Biochemist: The target is a 2-deoxyglucose-6-phosphate phosphatase from Clostridia. Where does our minibinder sit on it?

Structural biologist: Along an exposed strand and the neighbouring helices and loops. Every structure and binding verdict here comes from computation, not experiment.

Biochemist: The target sequence is: MIRAVIFDMDGVLVDSEMLYLNLRYQFAKGKNPEVTLEELYPTVGRSSEGSWGIVAKAVDNGMTWQELLAEYKEKVVVTYPSMDFTEVFRKEAPDVLRKLQEKGLRLALASSNGLAIVEKILRDNGIRDFFEVVVSGESFRKSKPDPEIYIHTAAVLGIDTKDCLVAEDSTAGITAAHLAGMQVAAVIDDRFGFDRSLADFEVEKITDIPDIPILYGKEVSSAKA

The starting binder is: MSEPYAVLEATLRTRSGRIVVGSKAGPDEEAARERLDEAVAFAEEYYDDPFVDVEARLVEVRR

The two are predicted to dock like this:
Amino acid sequence: MIRAVIFDMDGVLVDSEMLYLNLRYQFAKGKNPEVTLEELYPTVGRSSEGSWGIVAKAVDNGMTWQELLAEYKEKVVVTYPSMDFTEVFRKEAPDVLRKLQEKGLRLALASSNGLAIVEKILRDNGIRDFFEVVVSGESFRKSKPDPEIYIHTAAVLGIDTKDCLVAEDSTAGITAAHLAGMQVAAVIDDRFGFDRSLADFEVEKITDIPDIPILYGKEVSSAKA
Amino acid sequence: MSEPYAVLEATLRTRSGRIVVGSKAGPDEEAARERLDEAVAFAEEYYDDPFVDVEARLVEVRR
Repeated sequence: MIRAVIFDMDGVLVDSEMLYLNLRYQFAKGKNPEVTLEELYPTVGRSSEGSWGIVAKAVDNGMTWQELLAEYKEKVVVTYPSMDFTEVFRKEAPDVLRKLQEKGLRLALASSNGLAIVEKILRDNGIRDFFEVVVSGESFRKSKPDPEIYIHTAAVLGIDTKDCLVAEDSTAGITAAHLAGMQVAAVIDDRFGFDRSLADFEVEKITDIPDIPILYGKEVSSAKA
Repeated sequence: MSEPYAVLEATLRTRSGRIVVGSKAGPDEEAARERLDEAVAFAEEYYDDPFVDVEARLVEVRR
């Protein structure tokens, strides 16, 4: 029986992927004016290596993807605290989170972003109080689709992975949650070619998440609970 | 959401040497630390790669 819902932030609680794509584009165009937005579109929803490998090929100036990402972090990611994510925040999120909390579900957030920026976005949009646990992927060797962020989020919650539902949108994130042994609710987003085949549920919008049938079942105590 | 709460910023090292950076909340600092301690104990029993070192500091409180 499900005891916790773990949310990804980007694409699920904030519609931020186009914002981040434009930032990558401006950075890459600064390195090579011939870079187009279209050739960077495939960077959306990938691991750091996958995304920055695409950027490195597009820039084509001899820098490795690691060198480009390091410079991007130094020059662009440092500006994230001054950015306003309110415009891309999904205004339905507080109501969704409240409904899940009223069902007795524990809530966590797992994000590839640095902890400081994640916390800022949550506070600025009035949803920080809903989350018992926030885990940042900034320190992990491997990003999604590696399951470790979800496994460790469940561990910090103190809940078995089989008792978790993950809300995700991307191929990499859905795969990570599936490999973590969790139930996966995919929020449909057709803009980026995401593959949702490993998801257990698909929802058109986050407001459908509280209505997912697995959240209605009568709970039976287990030895692990 | 104006209820009292406290947030601990935590760095947790796993047995395999992975670093988990995150935060844990509760209705006050003592509760947040107790919840974190319970999660660590749970992971020791049920997870292959439990936490072996935990550093947590209070970063937010609302009374």

Structural biologist: The binder's second strand pairs with target residues Glu132 to Ser136. It has only 63 residues, so any number above 100 belongs to the target. Each design is built on, and compared with, the best design so far.

Biochemist: Judge tyrosine 47 to leucine: does predicted binding drop?

Structural biologist: Yes, it drops. This loop tyrosine lies against Ile151, Ala154, Ala155 and Thr161 and hydrogen-bonds to the Ile159 backbone. Leucine lacks both ring and hydroxyl, which may be why no reliable pose emerges.

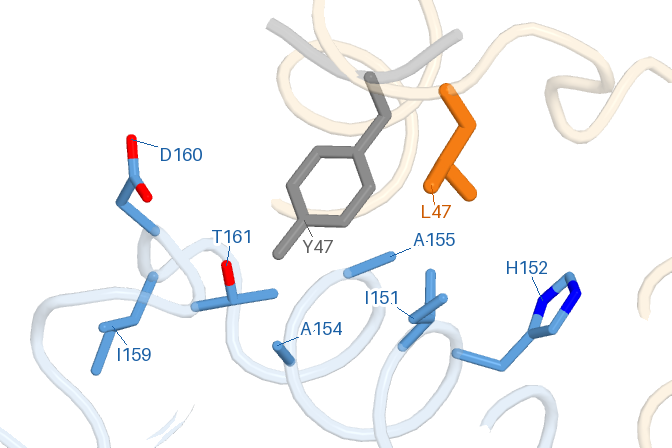
Tyrosine 47 to leucine near Ile151, Ala155 and Ile159, with the old side chain gray, the new one orange and target residues blue. These views use one predicted model apiece and draw its polar contacts as dashes; some don't hold up in repeat predictions, and the text doesn't count them.

Biochemist: Summarise the effect of valine 21 to proline with phenylalanine 51 to tyrosine.

Structural biologist: Reduced predicted binding, with uncertain docking. Val21 touches Leu115 and pairs with the Ser136 backbone, while Phe51, in a loop, covers Ala155 and Val156. Proline suits strands poorly, but either swap could contribute.

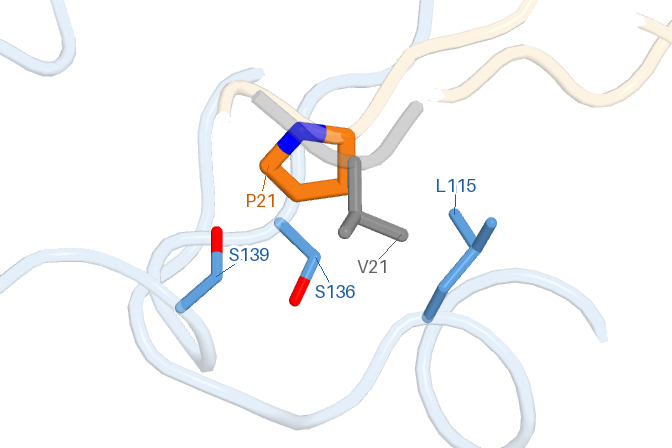
Valine 21 to proline, overlaid on the earlier pose, near Leu115 and Ser136.

Biochemist: What is the expected outcome of valine 20 to leucine?

Structural biologist: Probably diminished binding. Val20, on the pairing strand, nestles against Phe140 and His152. Leucine gives no dependable complex, perhaps because it is longer and less suited to strands.

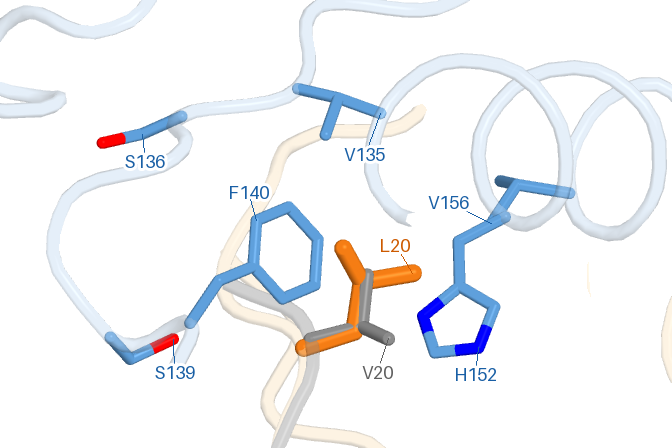
Valine 20 to leucine beside Phe140 and His152.

Biochemist: Tell me what isoleucine 19 to glutamate does to affinity.

Structural biologist: Raises it greatly, in the prediction, so we keep it. Ile19, early in that strand, rests on Ser139 and makes a backbone hydrogen bond to it. Glutamate only grazes Ser139 and Phe140, and Val20 loses contact with Phe140. These contacts don't explain the gain.

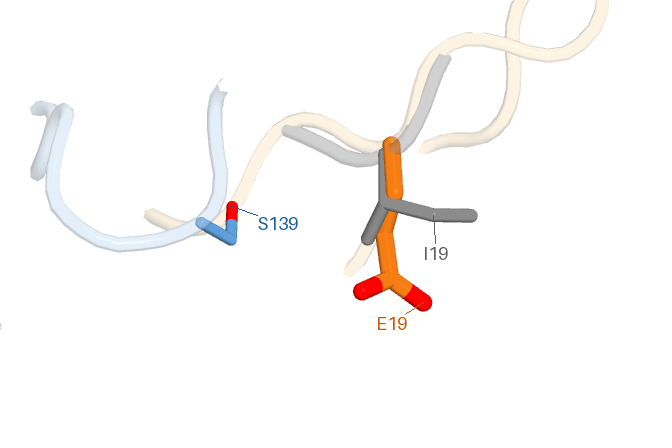
Isoleucine 19 to glutamate beside Ser139.

Biochemist: Take alanine 39 to glutamate with phenylalanine 42 to tyrosine. Does modelled binding drop?

Structural biologist: Yes, steeply, and the placement becomes unreliable. From the binder's helix, Ala39 touches Val156 and Phe42 lies across Gly158, Ile159 and Asp160. A charge beside Val156 could be costly, but the two effects can't be separated.

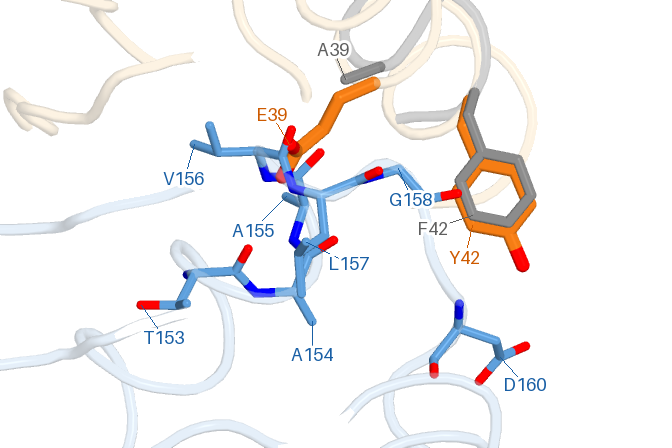
Alanine 39 to glutamate and phenylalanine 42 to tyrosine, overlaid on the earlier pose, near Val156, Gly158 and Asp160.

Biochemist: Sum up glutamate 60 to alanine.

Structural biologist: Greatly reduced predicted binding, without a trustworthy pose. Glu60, on the third strand, forms a salt bridge with Arg123. Alanine cannot, which plausibly matters in this design.

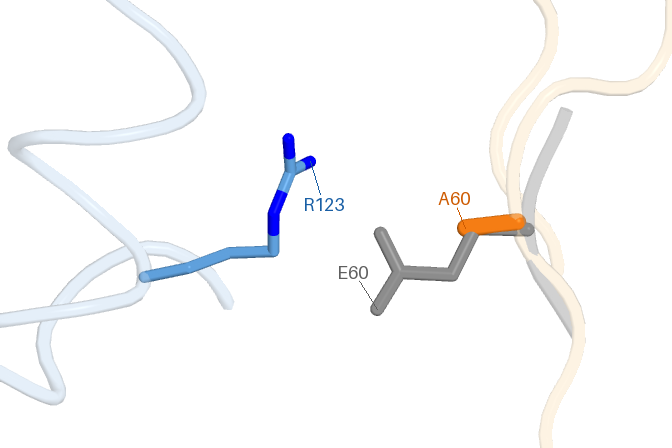
Glutamate 60 to alanine, overlaid on the earlier pose, near Arg123.

Biochemist: What should we expect from alanine 25 to arginine?

Structural biologist: Probably much weaker binding. Ala25 sits against Glu132 and pairs with its backbone at the strand's end. The model can't place the variant with confidence, so arginine may be too bulky here.

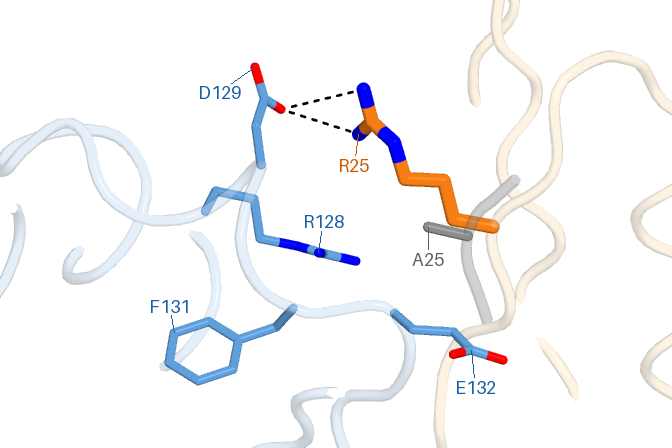
Alanine 25 to arginine near Arg128, Asp129 and Glu132.

Biochemist: What does lysine 24 to valine do to affinity?

Structural biologist: Raises it sharply in the model, and it joins Glu19 in the best design so far. Lys24, on the pairing strand, touches Val133, makes a salt bridge with Glu132 and hydrogen-bonds to the Val156 backbone, but sits near positively charged Arg106. Valine merely brushes Glu132, Val133 and Val156. Val20 regains Phe140, and Arg35 replaces Ala25 in packing against Glu132. Relieving repulsion and favouring the strand may outweigh the lost bonds.

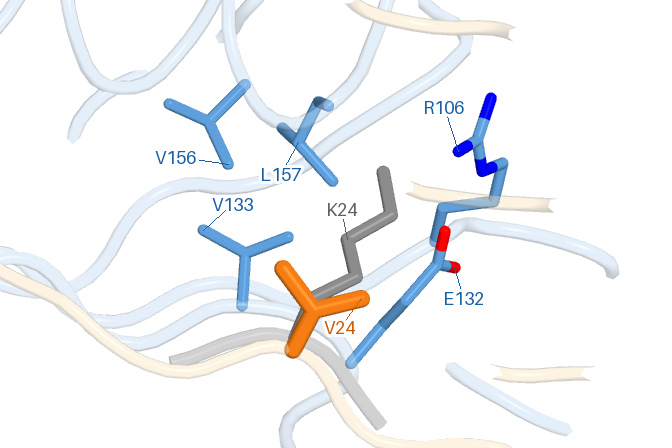
Lysine 24 to valine among Arg106, Glu132, Val133 and Val156.

Biochemist: With Val24 in place, judge alanine 25 to arginine again: does predicted binding drop?

Structural biologist: Yes, heavily. Arginine keeps the Glu132 backbone pairing, touches Glu132 and Asp129, and hydrogen-bonds to the Asp129 backbone, but approaches Arg128. Arg35 also leaves Glu132 and nears Arg106, while Phe42 and Tyr47 lose some packing. Repulsion and crowding seem to outweigh the new contacts.

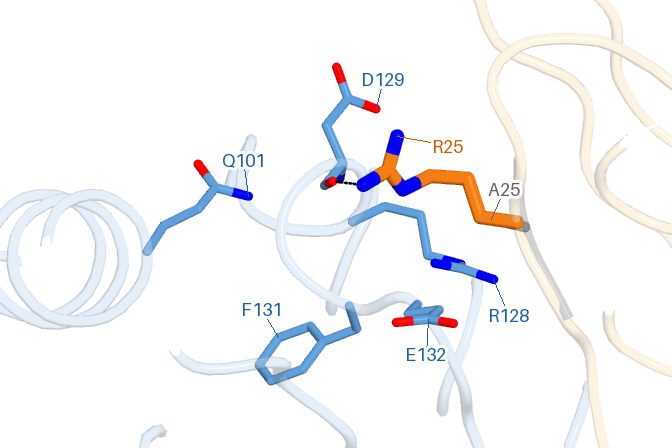
Alanine 25 to arginine beside Arg128, Asp129 and Glu132.

Biochemist: Summarise alanine 39 to tyrosine with phenylalanine 42 to leucine.

Structural biologist: Much reduced predicted binding, with no clear docking. Tyrosine may crowd Val156 where alanine fits, and leucine may cover Gly158 to Asp160 less well than a flat ring. Either could be responsible.

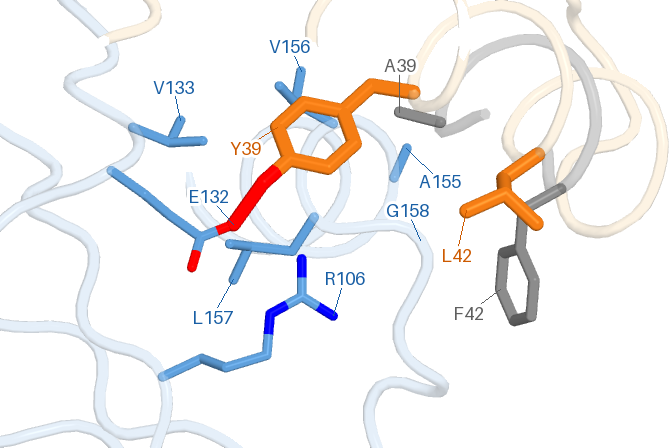
Alanine 39 to tyrosine and phenylalanine 42 to leucine near Val156 and Gly158.

Biochemist: What is the expected outcome of glycine 22 to phenylalanine?

Structural biologist: Probably far weaker binding, and the pose is uncertain. Gly22, midway along the pairing strand, hardly contacts Leu115 and Val134 to Ser136. A ring may need more room than the paired strands leave.

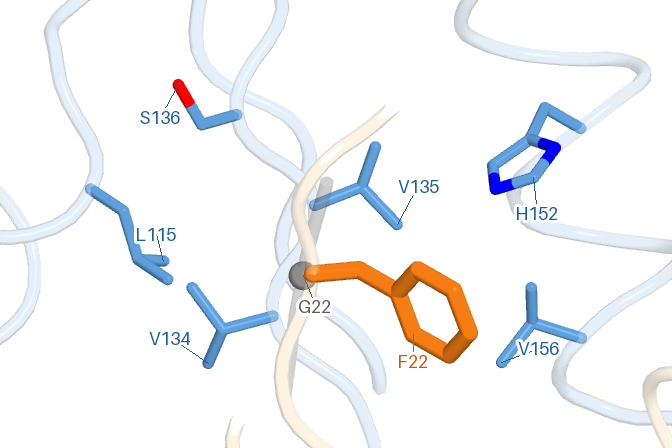
Glycine 22 to phenylalanine near Val134, Val135 and Ser136.

Biochemist: Tell me what glutamate 19 to asparagine with phenylalanine 42 to proline does to affinity.

Structural biologist: Lowers it greatly, by prediction, leaving no credible complex. Glu19 now has a backbone hydrogen bond to Ser139, and Phe42 covers Gly158 to Asp160. Proline removes that ring and could disrupt the helix, though asparagine may contribute.

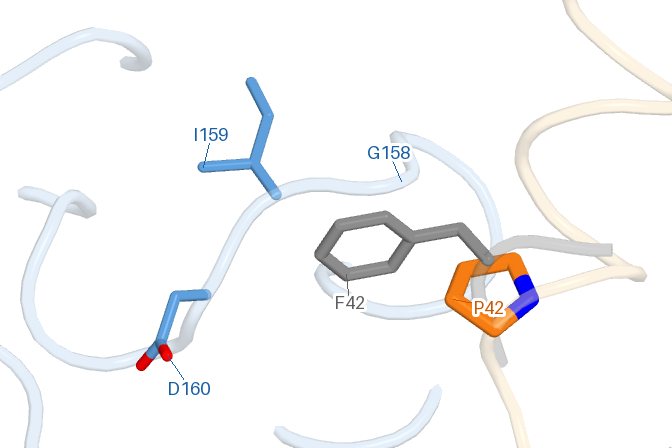
Phenylalanine 42 to proline near Gly158, Ile159 and Asp160.

Biochemist: Judge valine 21 to proline alone: does modelled binding drop?

Structural biologist: Yes, sharply, with no settled pose. Proline has no backbone NH to donate and bends strands, so it probably spoils valine's pairing with Ser136 and its fit against Leu115.

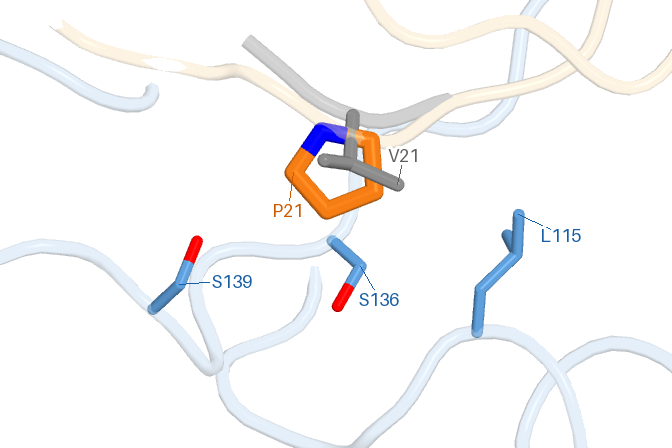
Valine 21 to proline near Leu115 and Ser136.

Biochemist: Give me the consequence of glycine 22 to valine.

Structural biologist: Essentially unaltered predicted binding, so glycine stays. Valine reaches Val135, and its strand neighbours gain contacts. However, Phe42 loses Asp160, Tyr47 loses Ala154 and its Ile159 hydrogen bond, and Arg35 nears Arg106. The gains and losses appear to cancel.

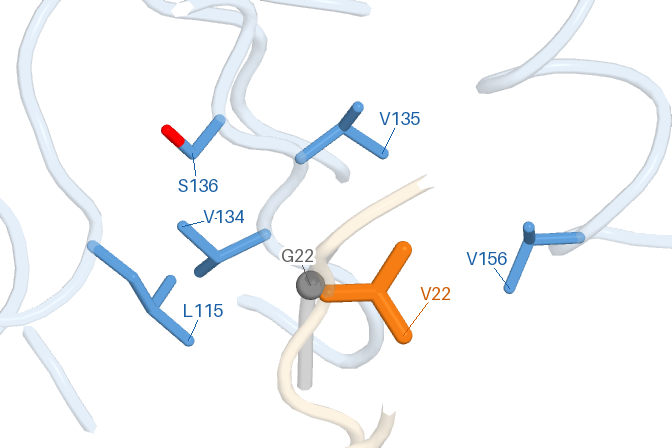
Glycine 22 to valine beside Val135.

Biochemist: What do you expect of serine 23 to alanine?

Structural biologist: Probably diminished binding. The backbone still pairs with Val134, but serine's hydrogen bonds to Glu119 and Arg128 disappear. That suggests the hydroxyl is useful between these charged residues.

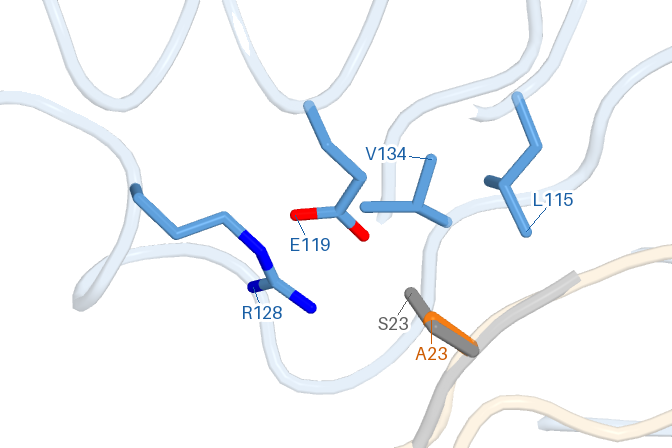
Serine 23 to alanine near Glu119, Arg128 and Val134.

Biochemist: What does valine 21 to tyrosine do to affinity?

Structural biologist: Lowers it, in the model. The Ser136 pairing survives, but the side chain trades Leu115 for Glu138 and Ser139, and Phe42 loses Asp160. Those polar neighbours seem a poor substitute for hydrophobic contact.

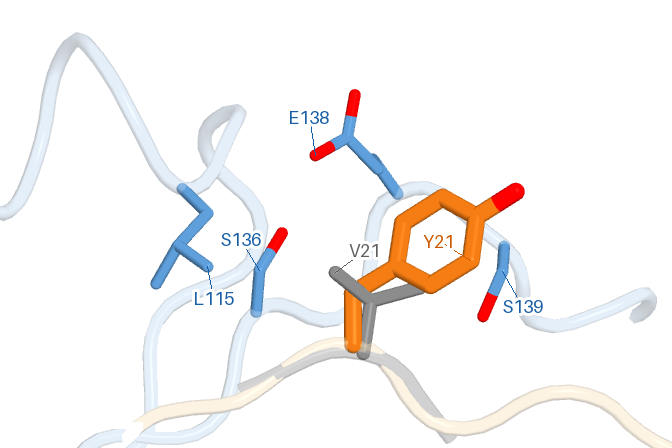
Valine 21 to tyrosine near Leu115, Glu138 and Ser139.

Biochemist: Consider tyrosine 5 to tryptophan with phenylalanine 42 to glutamate. Does predicted binding drop?

Structural biologist: Yes, greatly, and the docking is doubtful. Tyr5, on the first strand, leans on Asp129, where tryptophan adds bulk. Glutamate replaces the ring beside Asp160 with a potentially repulsive charge. Neither swap is isolated.

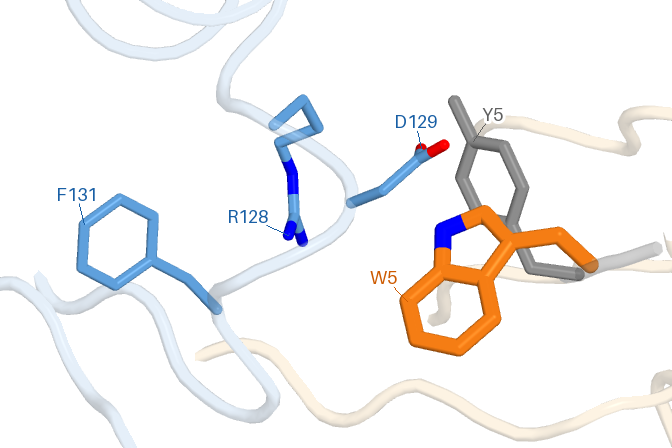
Tyrosine 5 to tryptophan, overlaid on the earlier pose, near Arg128 and Asp129.

Biochemist: Summarise valine 7 to lysine with arginine 18 to glutamine.

Structural biologist: Enhanced predicted binding, so both stay. On the first strand, Val7 touches Arg128, whereas lysine forms a salt bridge with Glu119, despite nearby Arg123 and Arg128. On the second, Arg18 pairs with Glu148 but sits near Arg141. Glutamine gives up both the attraction and the repulsion, hydrogen-bonding to the Ser139 backbone and resting on Phe140. Either swap may drive the gain. Glu60's salt bridge also disappears, so that contact isn't always needed.

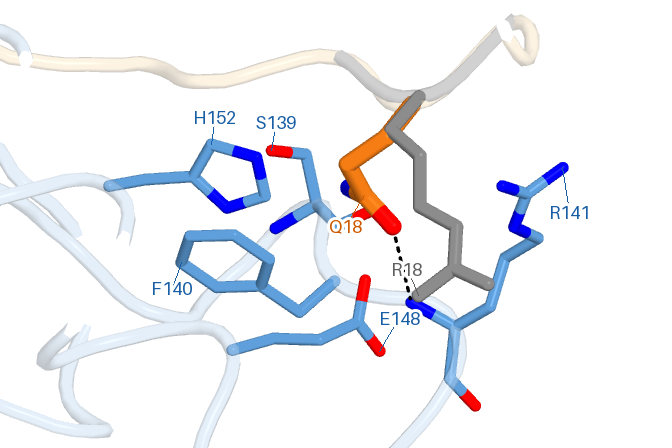
Arginine 18 to glutamine near Ser139, Phe140, Arg141 and Glu148.

Biochemist: Which design is best overall?

Structural biologist: That one, carrying Lys7, Gln18, Glu19 and Val24. Its interface is confidently modelled, and it is predicted to bind far better than the start.

Its sequence is: MSEPYAKLEATLRTRSGQEVVGSVAGPDEEAARERLDEAVAFAEEYYDDPFVDVEARLVEVRR

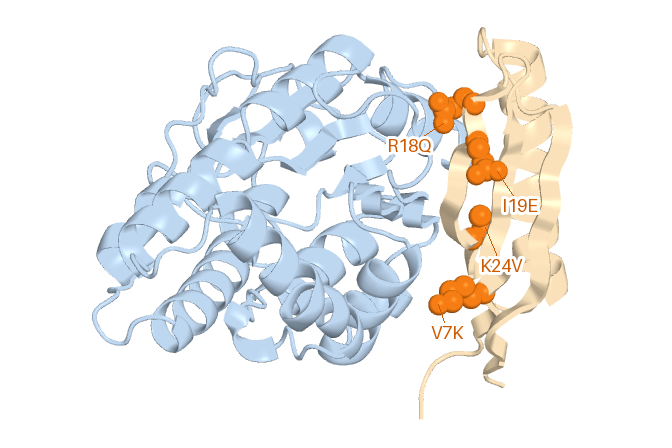
The final complex, with the target pale blue, the binder pale orange and side chains that differ from the start as orange spheres.

Biochemist: So what does this target want from a binder?

Structural biologist: The predictions favor an unbroken strand pairing through binder positions 21, 23 and 25. Its side chains are mostly compact: Val20 against Phe140 and His152, Val21 against Leu115, glycine or valine at 22, Ser23's hydroxyl between Glu119 and Arg128, then Val24 and Ala25. They also favor Glu19, Lys7 together with Gln18, and Tyr47's ring and hydroxyl near Ile159. Ala39, Phe42 and Phe51 cover the patch from Ala155 to Asp160, though none is tested alone.

They disfavor proline in the pairing strand, bulk at 20, 21, 22 or 25, and positive charge at 24 or 25, near the target's arginines. Lys7, with Glu119 as a partner, suggests that each charge needs judging by all its neighbours.